# Substitutions in a minibinder against UPF0434 protein SAMN05444695_1026

The target was UPF0434 protein SAMN05444695_1026, from Actinomycetota.

Target sequence: MPGLHMVPSPPGRGSLNREPTPERNPVAIDPTLLSILACPQDKGPLLLIGDELLYNPRLRRAYPIDAGIPVLLVDEARDVDAAEHDQLLARADAPPSADS

Starting binder sequence: SNIDMPRLTDIAKQVIRNVKKKNPGSTFDYDKIIRELEEVKKLAEKSGDKIKLLELIIRVLKKAPPERHIRAYIKILEVYLDLLKN

This is the structural model for those sequences.
Amino acid sequence: MPGLHMVPSPPGRGSLNREPTPERNPVAIDPTLLSILACPQDKGPLLLIGDELLYNPRLRRAYPIDAGIPVLLVDEARDVDAAEHDQLLARADAPPSADS
Amino acid sequence: SNIDMPRLTDIAKQVIRNVKKKNPGSTFDYDKIIRELEEVKKLAEKSGDKIKLLELIIRVLKKAPPERHIRAYIKILEVYLDLLKN
Repeated sequence: MPGLHMVPSPPGRGSLNREPTPERNPVAIDPTLLSILACPQDKGPLLLIGDELLYNPRLRRAYPIDAGIPVLLVDEARDVDAAEHDQLLARADAPPSADS
Repeated sequence: SNIDMPRLTDIAKQVIRNVKKKNPGSTFDYDKIIRELEEVKKLAEKSGDKIKLLELIIRVLKKAPPERHIRAYIKILEVYLDLLKN
């Protein structure tokens, strides 16, 4: 057999078009780039909560992460009450779950 | 400091695919944007000029309708572009 090993290996589907989750998409943005993002409202730092939110603990505003992309638009934030605030801070400090 | 330009382009393509999926009735040709981003990725694989590459990714993304996720990613890229220029 000649070495015609140039079979095009199709890249995986590569896209989010049919498998959004079994294990939630990780944040797509590199940590270096994440570290320079700021809240669009007060320009201050944000806390990463799992792979689902960027949180402003000063204003108690949470921005969604959708398909790995932080949606840092003021009209996409939601208000966070005091009880959820405490829960989000605990999650930001928690060690990663062993179920991964 | 070690942000990978081809990866930023792949993320842009992924954003456009997700928007296309959420807008099945749209008459906008999202596949053209994806093909243009693939050309930018080819340039990113052989060019180290991060400023020009970011400007090109942003320009291509701005051709699409300004859906929230596209606008959000453009803002992220603009933050990085500003950092590199200053």

All structures, and all verdicts on whether binding rose, fell or held, were computed rather than measured.

## Helix 4 and the N-terminal loop

The first candidate changed binder histidine 69 to asparagine, in helix 4, and was flagged for a large predicted affinity gain. Asn69 kept histidine's packing and hydrogen bond with target Asp66 and added a bond to its backbone, while binder Arg68 gained contact with target Val71. The compact amide probably fitted this target loop better. This became the running best.

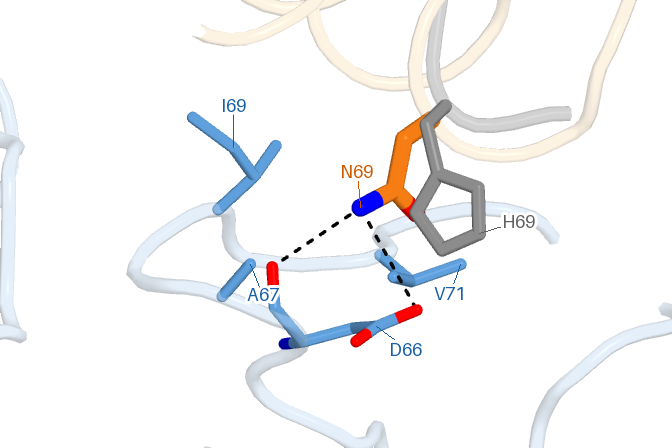
Histidine 69 (gray) to asparagine (orange), with target Asp66, Ala67, Ile69 and Val71 in blue. Throughout, dashed lines are the polar contacts of just the one model drawn; the description keeps to bonds found in a majority of the models.

The aspartate 4 to asparagine variant was predicted to roughly match the running best, and was not kept. Neither side chain in this binder loop held a lasting contact with the target, so the charge apparently mattered little.

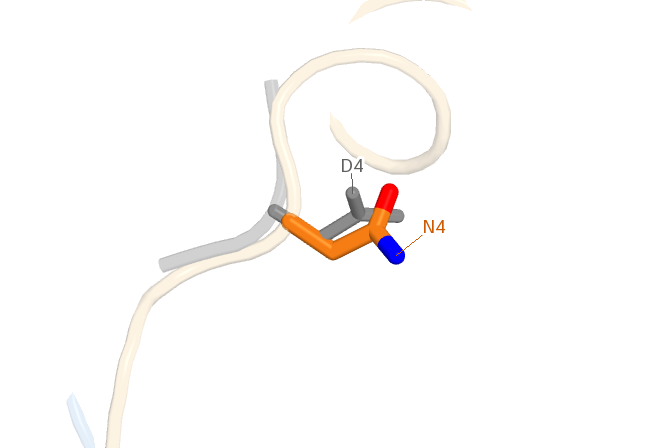
Aspartate 4 to asparagine, with no target residue near enough to draw.

With isoleucine 76 to valine, in helix 4, modelled affinity about equalled that of the running best. The shorter side chain retained target Leu37 and Pro70 but lost Ile29 and Leu33, and binder Asn69 lost its hydrogen bonds. New helix 1 contacts with target Pro26 and Val27 may have compensated. Isoleucine stayed.

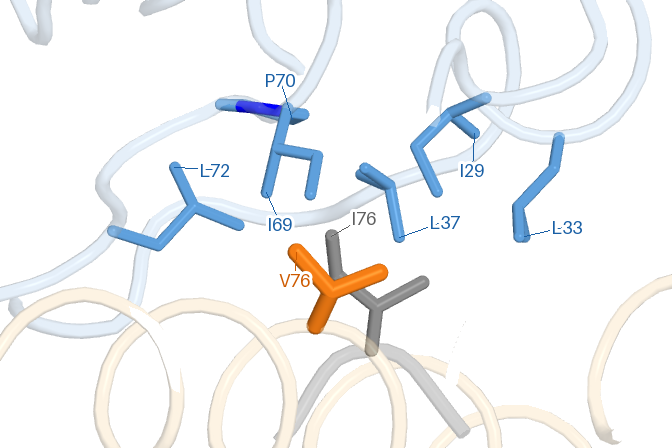
Isoleucine 76 to valine, among target Ile29, Leu33, Leu37 and Pro70.

Changing arginine 71 to isoleucine, also in helix 4, drew a flag for a large predicted affinity loss. Arg71 had lain against target Leu73 and formed a salt bridge with target Glu76. The variant could not be placed reliably on the target, perhaps because isoleucine had neither the reach nor the charge.

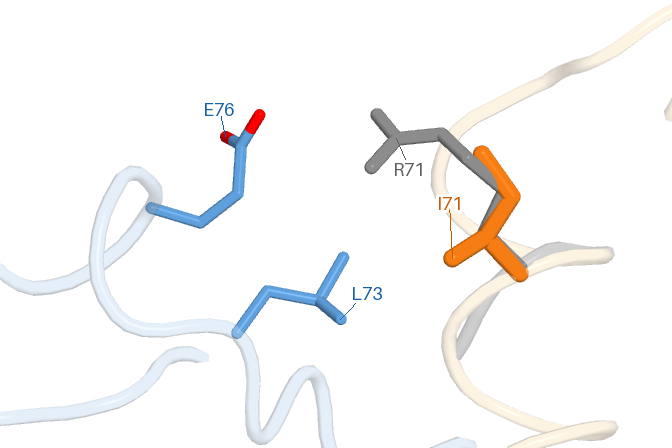
Arginine 71 to isoleucine, overlaid on the earlier complex beside target Leu73 and Glu76.

The arginine 68 to glutamine variant was expected to lose much of its affinity. A turn earlier in the helix, Arg68 had paired with target Asp66 and Glu76 while resting on target Val71. Neutral glutamine could not supply those salt bridges, a likely reason why no convincing complex emerged.

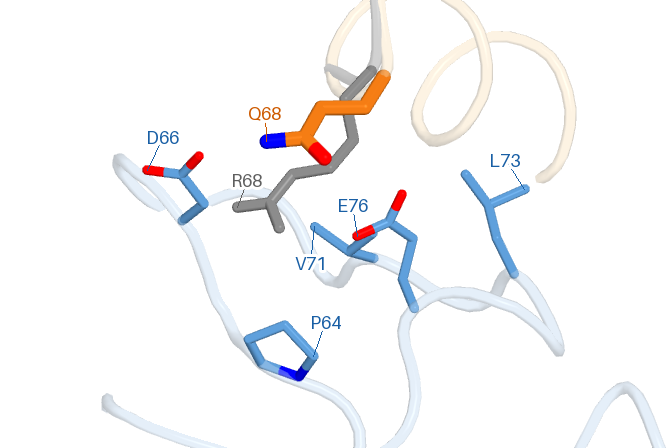
Arginine 68 to glutamine, overlaid on the earlier complex near target Asp66, Val71 and Glu76.

## Around the target's Asp66–Ile69 loop

The computed affinity with asparagine 18 to tryptophan, in helix 1, trailed far behind the running best. Asn18 had only grazed target Ala67. Tryptophan packed against it, but the binder shifted, and its Ile3, Ile76 and Val79 lost target Thr32, Leu33 and Ile36, respectively. Accommodating the bulky ring seemed to cost more than it returned.

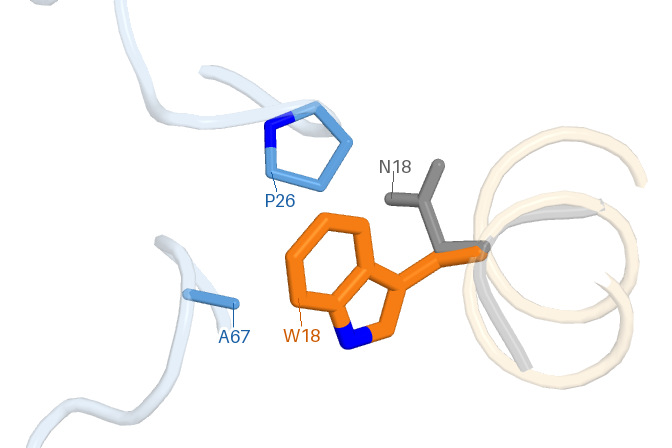
Asparagine 18 to tryptophan near target Pro26 and Ala67, with the old binder superposed on the new complex.

Tyrosine 73 to phenylalanine, in helix 4, was flagged for a steep predicted drop in affinity. Tyr73 had contacted target Ile69, and without its hydroxyl the binder had no dependable placement. No hydrogen bond from that hydroxyl to the target had been evident, so the contacts left the loss unexplained.

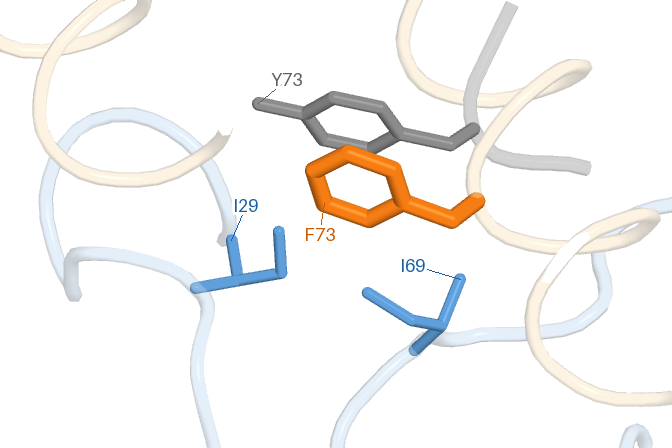
Tyrosine 73 to phenylalanine, overlaid on the earlier complex beside target Ile29 and Ile69.

The asparagine 69 to aspartate variant was predicted to bind far more weakly. Binder Asn69 had hydrogen-bonded to target Asp66, backbone included, whereas the variant's binding position was uncertain. Aspartate kept the shape, so the likely causes were the missing hydrogen-bond donor and repulsion between neighbouring carboxylates.

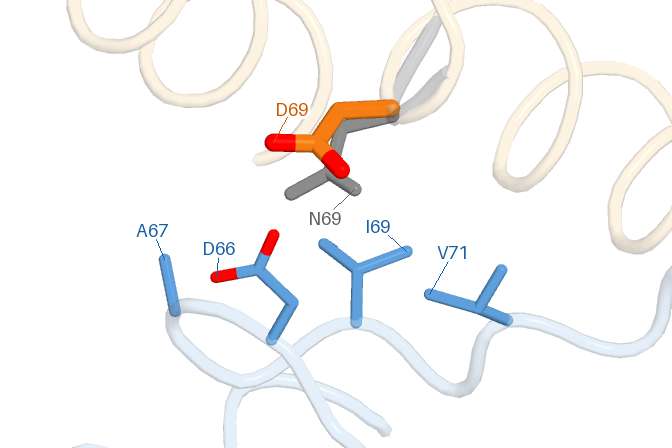
Asparagine 69 to aspartate, overlaid on the earlier complex near target Asp66 and Ala67.

## The middle of helix 4

The modelled affinity conferred by lysine 75 to valine exceeded that of the running best. Both residues contacted target Leu73, but the binder moved. Its Ile3 traded target Thr32 and Leu33 for Ile36, and its Arg7 exchanged a bond to the backbone of target Ala28 for packing and a salt bridge with Asp30. A small hydrophobic side chain may have suited the leucine better, though the rearrangement could also have contributed. Val75 joined Asn69 in the running best.

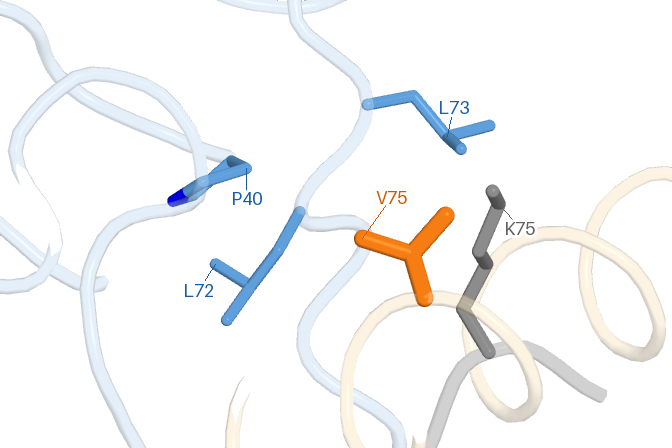
Lysine 75 to valine, with target Pro40, Leu72 and Leu73.

Changing tyrosine 73 to histidine raised a flag for a large predicted affinity loss. Binder Tyr73 now rested on target Leu33; histidine merely brushed target Ile69, and binder Asn69 lost its bond to the backbone of target Asp66. Together with the phenylalanine result, this suggested that the position needed tyrosine's full length and hydroxyl, beyond simply an aromatic ring.

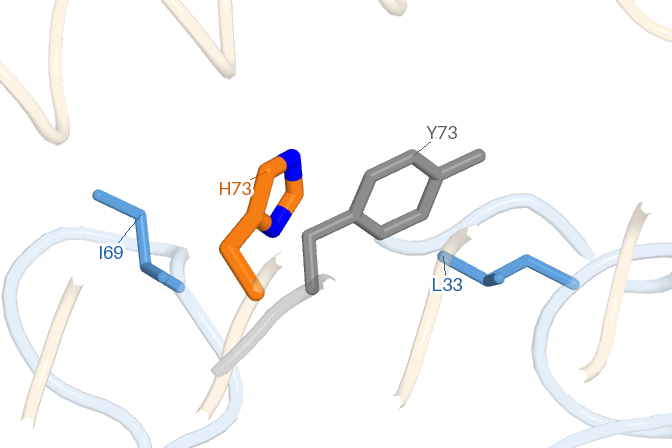
Tyrosine 73 to histidine, with target Leu33 and Ile69.

## Helix 1 and the ends of helix 4

The arginine 7 to valine variant was expected to hold about the same affinity as the running best. Val7, in helix 1, still touched target Thr32 but gave up the packing and salt bridge with target Asp30, suggesting that this bridge was dispensable. Arginine was retained.

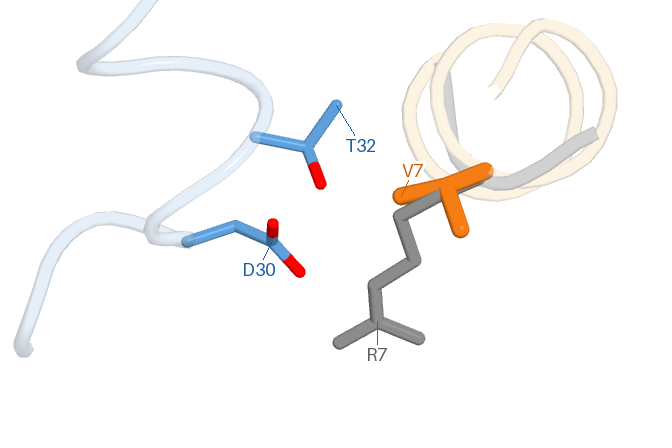
Arginine 7 to valine, beside target Asp30 and Thr32.

Computed affinity with leucine 83 to serine was about level with the running best, which stayed unchanged. Late in helix 4, Leu83 had only skimmed target Ala38 and Lys43, and serine made no persistent contact. There was apparently little to lose.

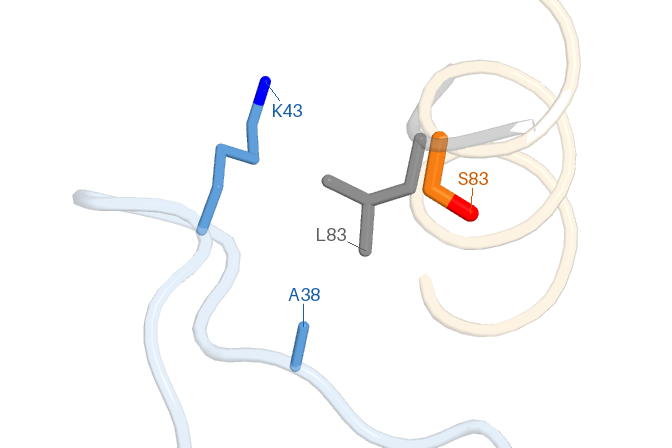
Leucine 83 to serine, near target Ala38 and Lys43.

Lysine 22 to glutamine, in helix 1, was flagged as making little difference to predicted affinity and was not adopted. Only a glancing contact with target Asp66 disappeared. Despite their opposite charges, the two residues had shown no salt bridge.

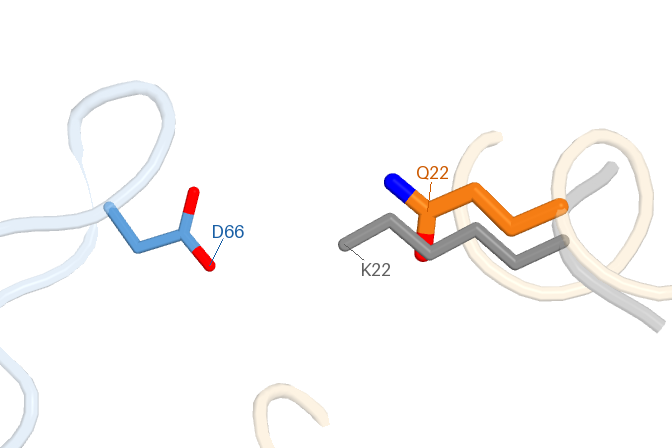
Lysine 22 to glutamine, near target Asp66.

The isoleucine 11 to asparagine variant was predicted to lose affinity heavily. Ile11, in helix 1, had leaned on target Asp30; asparagine instead met target Pro26 and hydrogen-bonded to its backbone. The binder shifted, gaining polar contacts through helix 4 but separating its Ile3 from target Ile36 and its Arg7 from target Asp30. Hydrophobic bulk here probably helped seat helix 1.

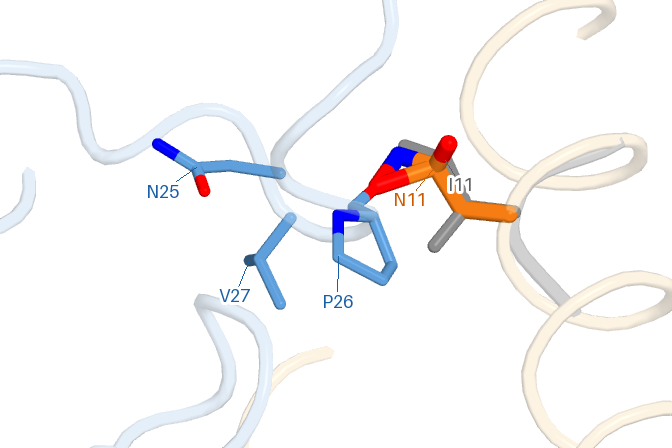
Isoleucine 11 to asparagine near target Asn25, Pro26 and Val27, with the old binder superposed on the new complex.

With leucine 8 to serine, modelled affinity fell far short of the running best. Leu8, also in helix 1, had covered target Thr32 and Ile36, and serine held neither. The binder moved, and its Ile3, Arg7 and Ile11 also lost contacts. Serine was probably too small and polar for this face of the target helix.

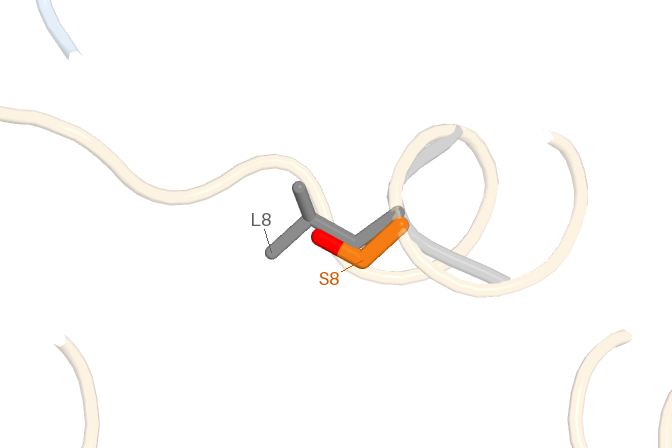
Leucine 8 to serine, with the old binder superposed on the new complex and no target residue near enough to draw.

Arginine 68 to tryptophan, in helix 4, was flagged for a large predicted affinity loss. The substitution removed the charge that had engaged target Asp66 and Glu76, and no trustworthy binding arrangement was found. Since neither polar glutamine nor bulky tryptophan could stand in, a long, positively charged side chain seemed to be what mattered.

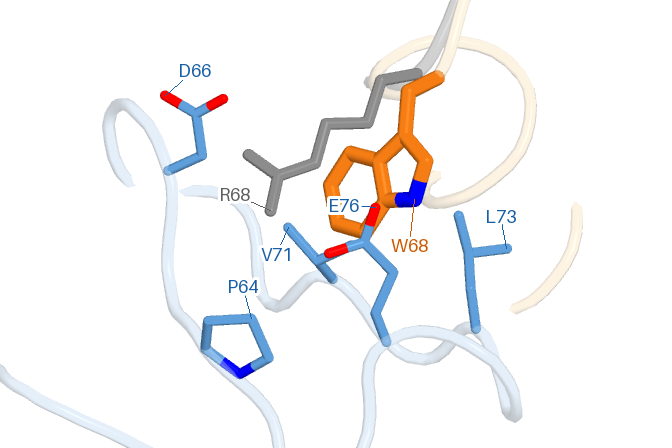
Arginine 68 to tryptophan, overlaid on the earlier complex near target Asp66, Val71 and Glu76.

## The interface as a whole

The best design combined histidine 69 to asparagine with lysine 75 to valine. Its interface was confidently modelled, and it was predicted to bind far better than the starting binder.

Final binder sequence: SNIDMPRLTDIAKQVIRNVKKKNPGSTFDYDKIIRELEEVKKLAEKSGDKIKLLELIIRVLKKAPPERNIRAYIVILEVYLDLLKN

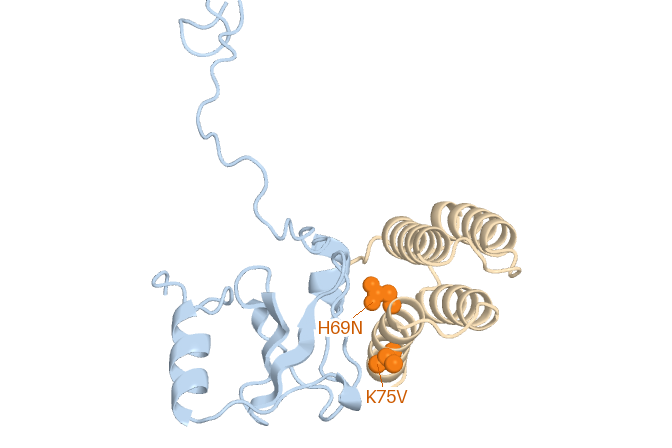
The final complex, with the target pale blue, the binder pale orange and the side chains that differ from the start as orange spheres.

The predictions favored a binder whose helix 4 met target Asp66 and Glu76 with arginine at 68 and a small neutral amide at 69, supported by Arg71 and Tyr73. Further along, they favored valine over lysine at 75, against target Leu73, and accepted either isoleucine or valine at 76, against target Leu37 and Pro70. On helix 1, they preferred hydrophobic Leu8 and Ile11 facing the target's Asp30–Ile36 stretch, while binder positions 4, 7, 22 and 83 tolerated the substitutions tried. They argued against an acid at 69, neutral replacements at 68 or 71, phenylalanine or histidine at 73, small polar residues at 8 or 11, and a bulky ring at 18.